Researcher: The target is a DUF503 domain-containing protein from Coprothermobacter, possibly just one domain of it: MFVGSLRLKLLINGSRTLKDKRQVVRSILDTVRSRRNVAAAEVGSLDNTSVAELGFATVNGQMNKVRESVDWIVNFIQDNYDLEILEQEITVY

The starting binder is a nanobody: QVQLVESGGGLVQAGGSLRLSCAASGSLSNMYAAGWYRQAPGKQRELVAAITSSGRTRYADSVKGRFTLSRDNAKNTVYLQMNSLKPEDTAVYYCNVLKGGEYWGQGTQVTVSS

In silico complex, binder last:
């Protein structure tokens, strides 16, 4: 059994209020959860108007499937949102 | 709520071209992304192309150089120009929009005969 953990720190382009940020965060979290078997949440920088820290976790019997899911999440976020990834931390257990 | 209407699918011979259109019932100017996915029989739905609010585009490796994604914000429409079509491009093509929620069209069949 393998568990993948991904933590991302994101700078959301054009976000000026907490409302702006939270709308983007909600879209990311809801869409990722709907497309993959992944637990997801905002885990830091909760009061920052432009920066969001997101956490994701997934489990599989195969390490390559865990890696594929984590890579997919990163690519999905970069491909579909106007933001910068400031920090990325991947841990597989 | 956003409704998406695809058009432009059909039967075409290999080497031919099709242009898919996706008309949105609401404004695309506040979307996060719009694009196209496809699903062939027995396969998972895959990204074909996407465009973000800032106009940045992404293409699947299998279609890069042959397909072009564009949008017309005045018409609230996203286009996929498909050139040099191959039998492997045969699939149902779905329009997708991310705007507050995720929205899908009903799909349009593209069939490429050899």
């Amino acid at each position: 059994m393998f568990v993948g953990s991904l933590r991302l720190k994101l700078l959301i382009n054009g976000s000026r209020t907490l409302k702006d940020k939270r709308q983007v965060v909600r879209s990311i979290l809801d869409t990722v959860r709907s497309r993959r078997n992944v637990a997801a949440a905002e885990v830091g920088s909760l009061d920052n108007t432009s920066v969001a820290e997101l956490g994701f976790a997934t489990v599989n019997g195969q390490m390559n499937k865990v890696r594929e899911s984590v890579d997919w999440i990163v690519n999905f976020i970069q491909d579909n949102y106007d933001l910068e990834i400031l920090e990325q931390e991947i841990t597989v257990y | 709520q956003v409704q998406l209407v695809e058009s432009g699918g059909g039967l075409v011979q290999a080497g031919g071209s099709l242009r898919l259109s996706c008309a949105a019932s609401g404004s695309l100017s506040n979307m996060y992304a719009a694009g196209w996915y496809r699903q062939a029989p027995g396969k998972q739905r895959e990204l074909v192309a996407a465009i973000t609010s800032s106009g940045r585009t992404r293409y699947a490796d299998s279609v890069k150089g042959r397909f072009t994604l564009s949008r017309d914000n005045a018409k609230n429409t996203v286009y996929l120009q498909m050139n040099s079509l191959k039998p492997e491009d045969t699939a149902v093509y779905y329009c997708n929009v991310l705007k507050g929620g995720e929205y899908w069209g009903q799909g349009t069949q593209v069939t490429v005969s050899s």

Where do they meet?

Modeller: These structures and outcomes come from a predictive model, not measurement, and real binding may differ. Numbering is sequential along each chain, not by an antibody scheme.

The target site is mostly helical, with V24, S27 and R35 in one stretch and F76, Q78, D79 and N80 in another, followed by loop residues Y81 and D82. The binder meets it with Y32 and A33 from CDR1, T52, S54, R56 and R58 from CDR2, L98 and E102 from CDR3, and framework residue Y37.

Researcher: What does A33R/T57I do to the binder?

Modeller: A33 rests against target N80, while T57, in CDR2, has no consistent target contact. The pair is computed to be strongly unfavorable, leaving the starting design as the incumbent, our best so far. No reliable pose emerges. Arginine may be too bulky beside N80, but its effect can't be separated from that of T57I.

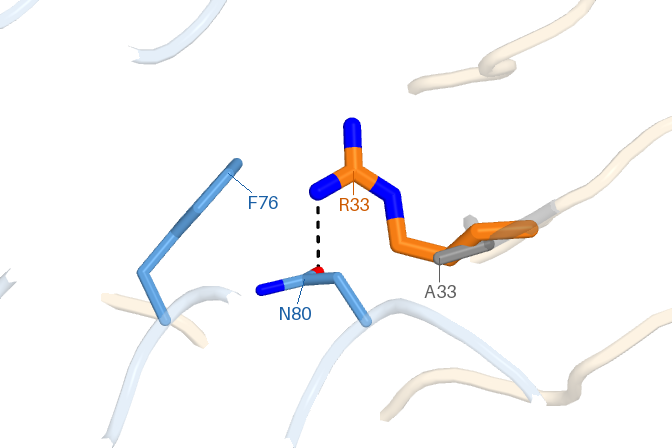
Binder mutation A33R near target F76 and N80, with the old side chain gray, the new one orange and target residues blue. Here and below, any dashes link polar atoms that lie close in one sampled model; only those that persist from model to model count as bonds in the text.

Researcher: And Y32R/A33R?

Modeller: Y32 lies against target V24, S27 and Y81, and A33 against N80. Predicted affinity falls sharply, and the binder's placement is uncertain. Two adjacent positive charges probably suit this uncharged patch poorly, though neither mutation is isolated.

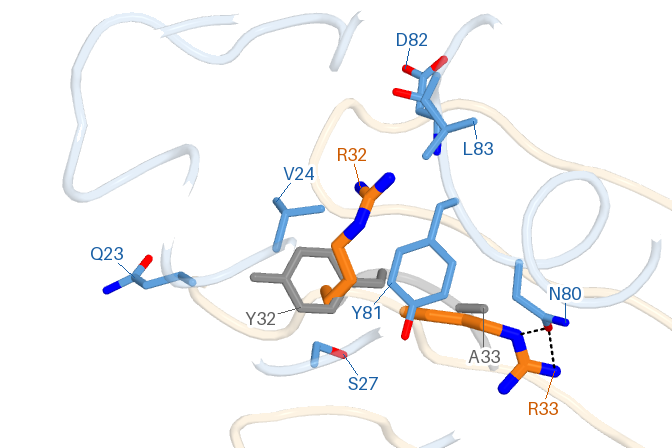
Y32R/A33R with target Q23, V24, S27, N80, Y81, D82 and L83.

Researcher: How about Y32I/R58A?

Modeller: That replaces the ring lying on target V24 and Y81, along with the arginine that packs against target D79 and forms a salt bridge to it. This design is expected to be a much weaker binder. Its contacts can't be assigned reliably, but it plausibly gives up aromatic packing and a charge pair together.

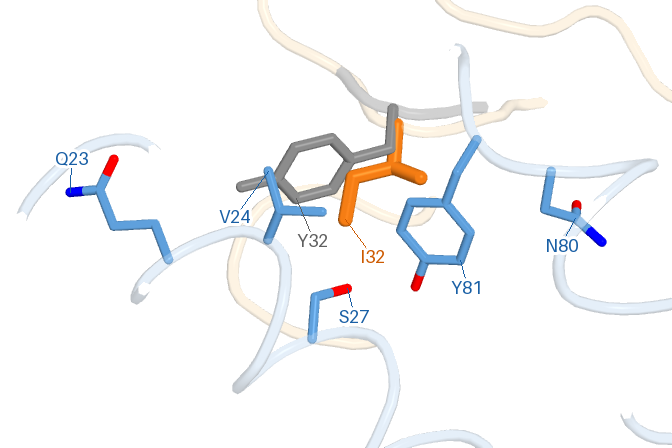
Y32I, overlaid on the incumbent's pose, with target Q23, V24, S27, N80 and Y81.

Researcher: What about Y32V alone?

Modeller: The tyrosine spans target V24, S27 and Y81, and exchanging it for valine is heavily disfavored by the calculation. There is no trustworthy pose, but I infer that hydrophobicity alone isn't enough: a short, branched side chain may not reach across the patch.

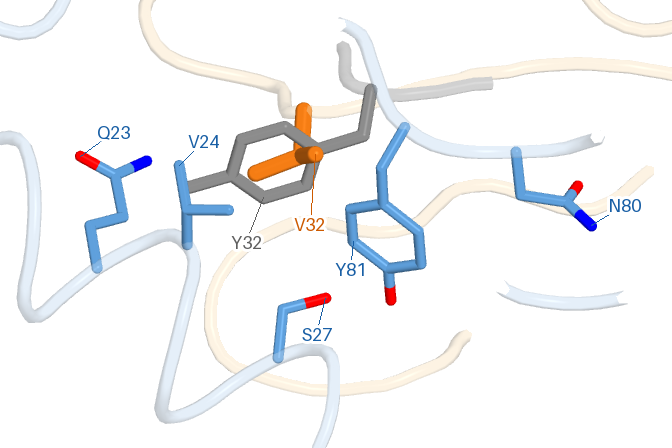
Y32V beside target Q23, V24, S27, N80 and Y81.

Researcher: In CDR2, what happens with S54H?

Modeller: S54 hydrogen-bonds to target D82 through both its backbone and its hydroxyl. Histidine is expected to hurt badly, and the complex is poorly defined. A small serine can offer a carboxylate two donors at close range, an arrangement a ring would probably disrupt.

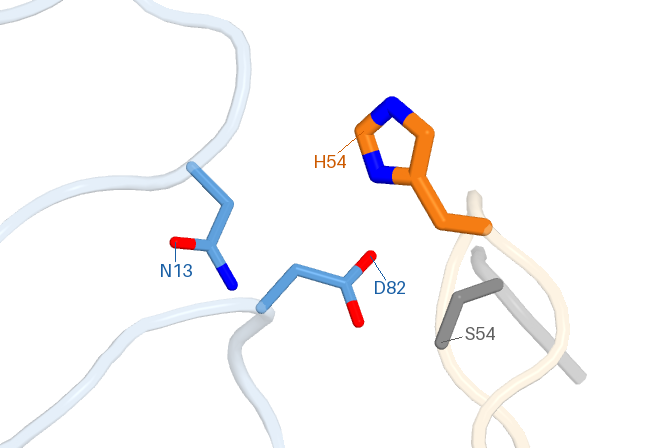
S54H with target N13 and D82.

Researcher: And R56N, in the same loop?

Modeller: R56 donates hydrogen bonds to the target backbone at Q78 and Y81. Predicted affinity is essentially unchanged, so the incumbent stays. N56 only grazes target D82, but binder R58 picks up the bond to Q78, and binder L47 settles against target D79. Those contacts may make up for the loss.

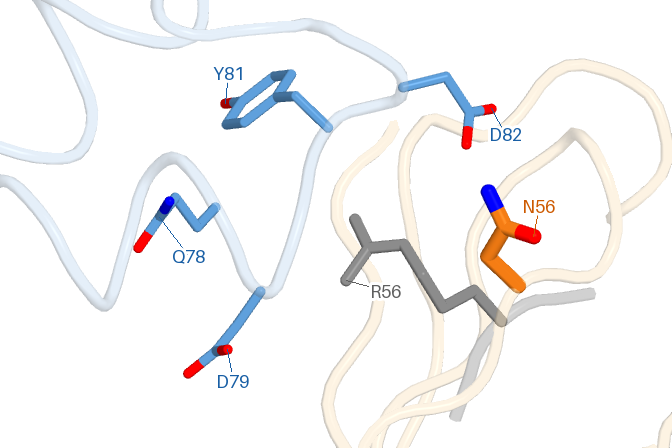
R56N near target Q78, D79, Y81 and D82.

Researcher: How does Y32M fare?

Modeller: It replaces the ring that covers target V24, S27 and Y81. The mutation is computed to be about neutral and isn't carried forward. M32 contacts target Q23, V24 and Y81, while binder E102 gains a hydrogen bond to target S34. Methionine's long, flexible chain may supply the nonpolar reach that valine lacks.

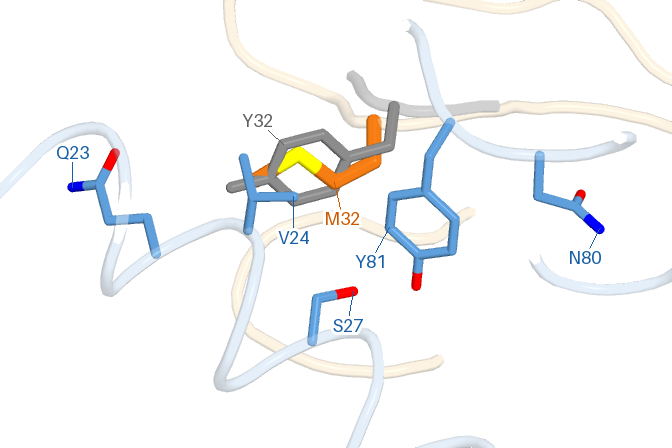
Y32M among target Q23, V24, S27, N80 and Y81.

Researcher: What does R58Y do?

Modeller: R58 lies against target D79 and pairs with its charge. With tyrosine, predicted affinity falls. No dependable pose shows why, though a rigid, neutral ring is plausibly a poorer neighbor for aspartate than a flexible, positive chain.

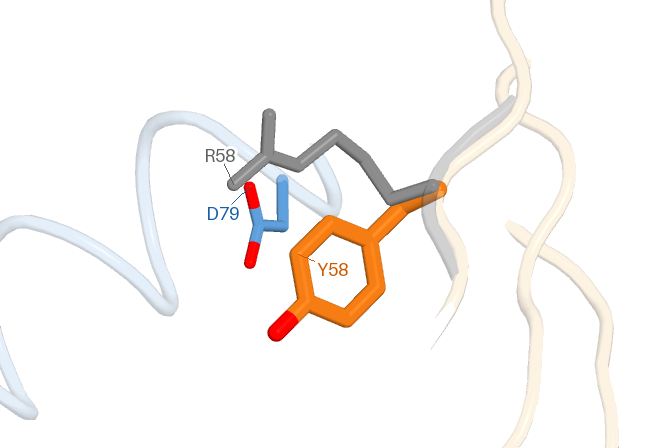
R58Y, overlaid on the incumbent's pose, beside target D79.

Researcher: And A33L?

Modeller: Alanine's methyl group sits against target N80. Leucine is computed to be highly unfavorable, and the binding geometry is unresolved. This single mutation suggests there is little room here, which would also fit both designs containing A33R.

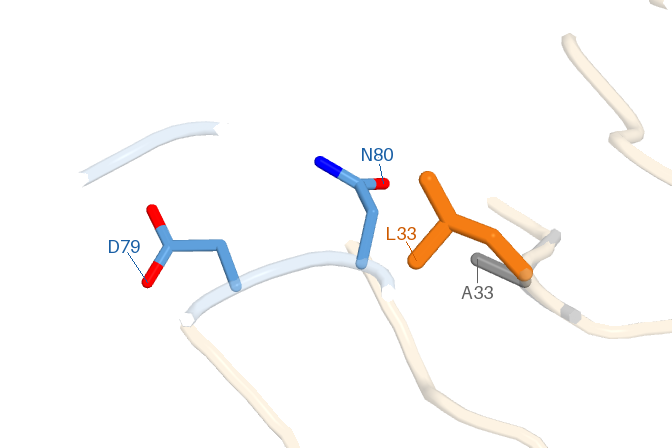
A33L, overlaid on the incumbent's pose, with target D79 and N80.

Researcher: What about T52N?

Modeller: T52 touches target N80 and hydrogen-bonds to D82. The design is expected to be a weaker binder, with no clear placement on the target. Asparagine is also polar, but may not reproduce threonine's compact pairing of a methyl for packing and a hydroxyl for bonding.

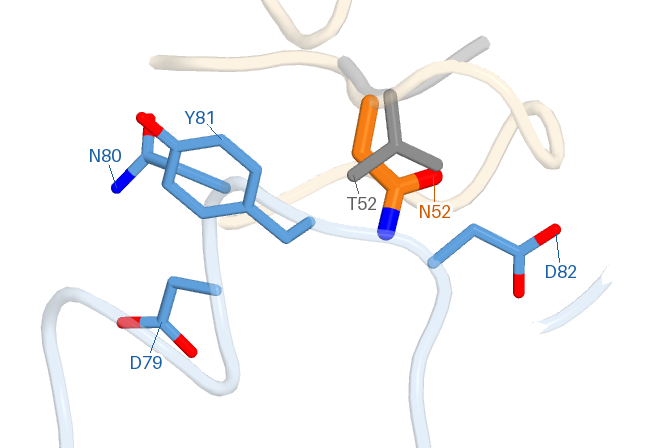
T52N near target D79, N80, Y81 and D82.

Researcher: How does S54T compare with the incumbent?

Modeller: Here again the serine holds target D82 with two hydrogen bonds. Threonine is disfavored by the calculation, though less severely than histidine. Its contacts are uncertain. Since the hydroxyl remains, the extra methyl may crowd the loop or turn that hydroxyl away.

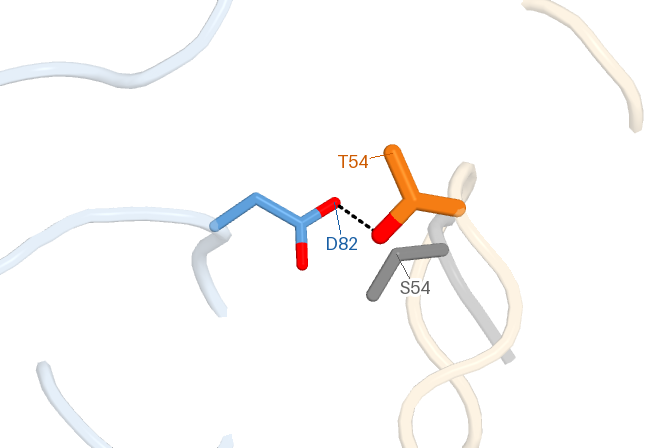
S54T beside target D82.

Researcher: And R58K?

Modeller: The arginine has both packing and a salt bridge with target D79. Predicted affinity rises, making this design the incumbent. K58 still lies against D79, but without the salt bridge, so the contacts don't explain the gain. Lysine may keep a general charge attraction while fitting more easily.

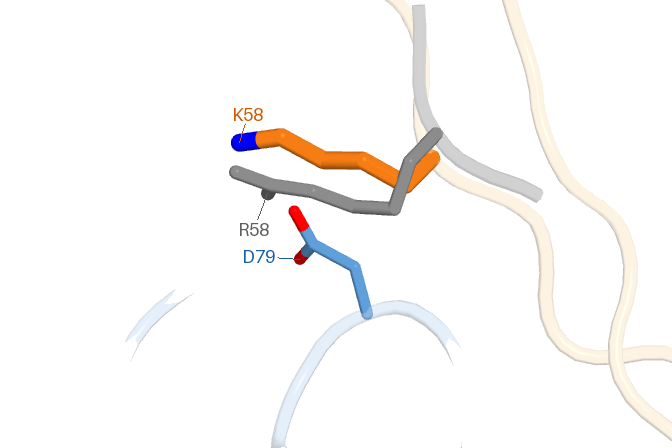
R58K beside target D79.

Researcher: With K58 in place, what does N96S do?

Modeller: In the incumbent, N96 of CDR3 hydrogen-bonds to target R35. Serine is expected to hurt, so N96 stays. S96 makes no lasting target contact, probably because it is too short. Binder L98 loses target F76 and, along with E102, gains target T31, while the backbone of binder G100 bonds to target S27. These additions apparently don't compensate.

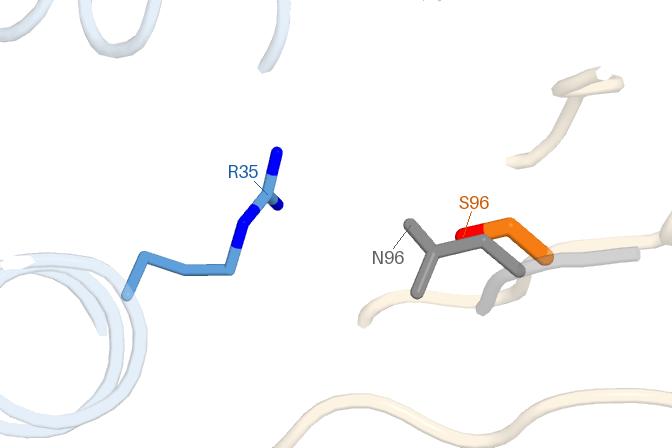
N96S near target R35.

Researcher: What about A33S/L98I?

Modeller: A33 contacts target N80, and L98 lies against target F76, N80 and Y81. The pair is favored by the calculation and joins K58 in the incumbent. S33 keeps the packing on N80 and adds a hydrogen bond to it, while I98 retains F76 and N80 but not Y81. Elsewhere, the backbone of binder G100 bonds to target S27, E102 meets target T31, and N96 loses its bond to target R35. A small hydroxyl plausibly suits the N80 amide, but neither mutation can be credited alone.

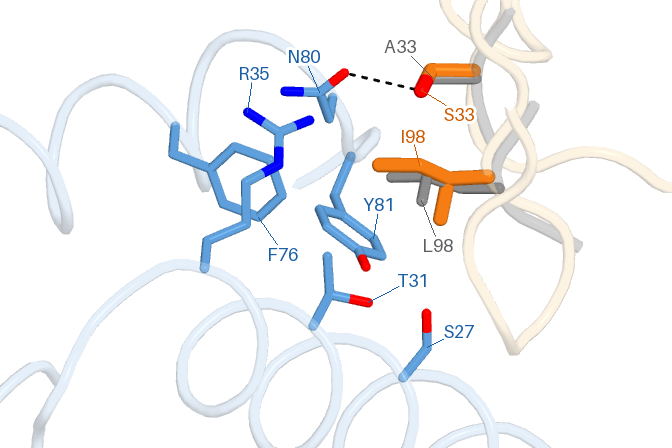
A33S/L98I with target S27, T31, R35, F76, N80 and Y81.

Researcher: How does T52H/E102Q turn out?

Modeller: T52 now packs against target N80 and D82 and hydrogen-bonds to the latter. E102 touches target T31 and forms a salt bridge with R35. Predicted affinity falls steeply, and the incumbent holds. Without a credible pose I can only suggest that histidine crowds the D82 contact, that glutamine sacrifices a useful charge, or both.

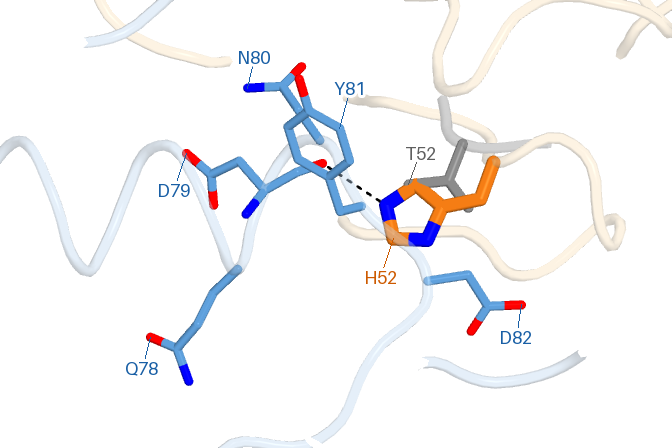
T52H with target Q78, D79, N80, Y81 and D82.

Researcher: And E102D?

Modeller: That shortens the acid that contacts target T31 and pairs with R35. It is computed to be favorable, and the design becomes the incumbent. D102 keeps both interactions. Binder N96 regains its bond to R35 and binder R56 adds a salt bridge with target D82, while G100 loses its bond to target S27. The shorter acid may hold R35 where N96 can also reach it.

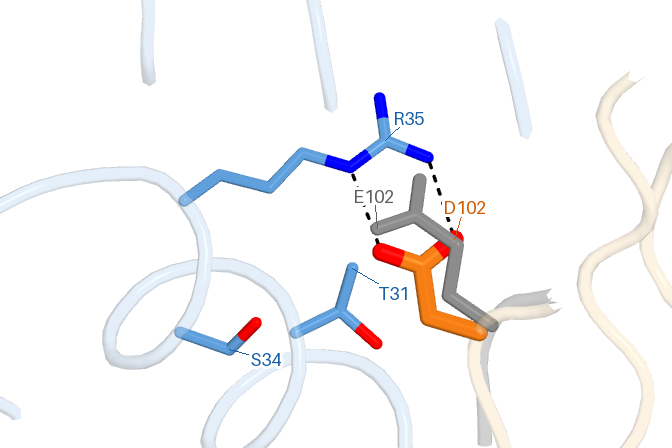
E102D near target T31, S34 and R35.

Researcher: What happens with Y32F?

Modeller: Y32 still rests on target V24, S27 and Y81. Removing its hydroxyl leaves predicted affinity about level, so tyrosine is retained. F32 keeps those contacts and adds target Q23, while binder T52 gains packing against target Y81 and D82. The ring seems to matter more than the hydroxyl.

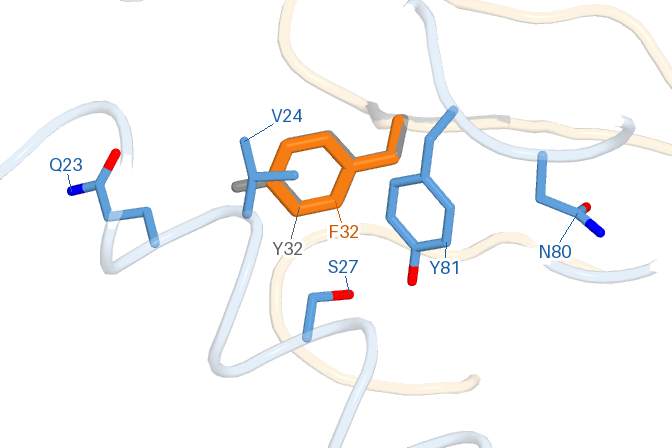
Y32F among target Q23, V24, S27, N80 and Y81.

Researcher: Which design comes out best overall?

Modeller: The one carrying A33S/R58K/L98I/E102D, which has a confidently modelled interface and is expected to be a much stronger binder than the start: QVQLVESGGGLVQAGGSLRLSCAASGSLSNMYSAGWYRQAPGKQRELVAAITSSGRTKYADSVKGRFTLSRDNAKNTVYLQMNSLKPEDTAVYYCNVIKGGDYWGQGTQVTVSS

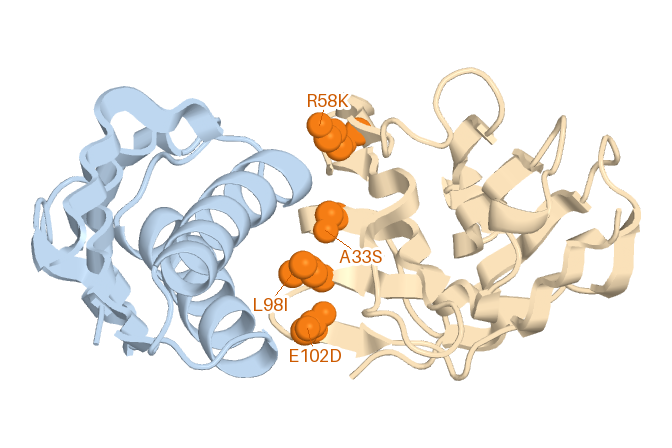
The whole final complex, with the target pale blue, the binder pale orange and side chains that differ from the start as orange spheres.

Researcher: So what does this target want from a binder?

Modeller: The predictions favor close packing flanked by two polar anchors. At target D82, they favor small hydroxyl residues, T52 and S54, supported by the backbones of binder S53 and S54. Binder R56 also pairs with D82, although asparagine is tolerated there in the starting design. At target R35, they favor an acid at binder position 102, aspartate over glutamate, with hydrogen bonds from Y37 and N96 and packing from W104.

For the target patch around V24 and Y81, they favor a long or aromatic, largely nonpolar residue at 32, where tyrosine, methionine and phenylalanine all serve. Target N80 is best matched by a small residue at 33 and an aliphatic one at 98 that also covers F76, with serine and isoleucine favored as a pair. Beside target D79, lysine is preferred at 58.

They argue against bulk at binder positions 33 and 54, valine at 32, asparagine at 52, tyrosine at 58 and shortening N96 to serine. Every predicted gain comes from modest changes of side chain, yet even one extra methyl at 54 is disfavored.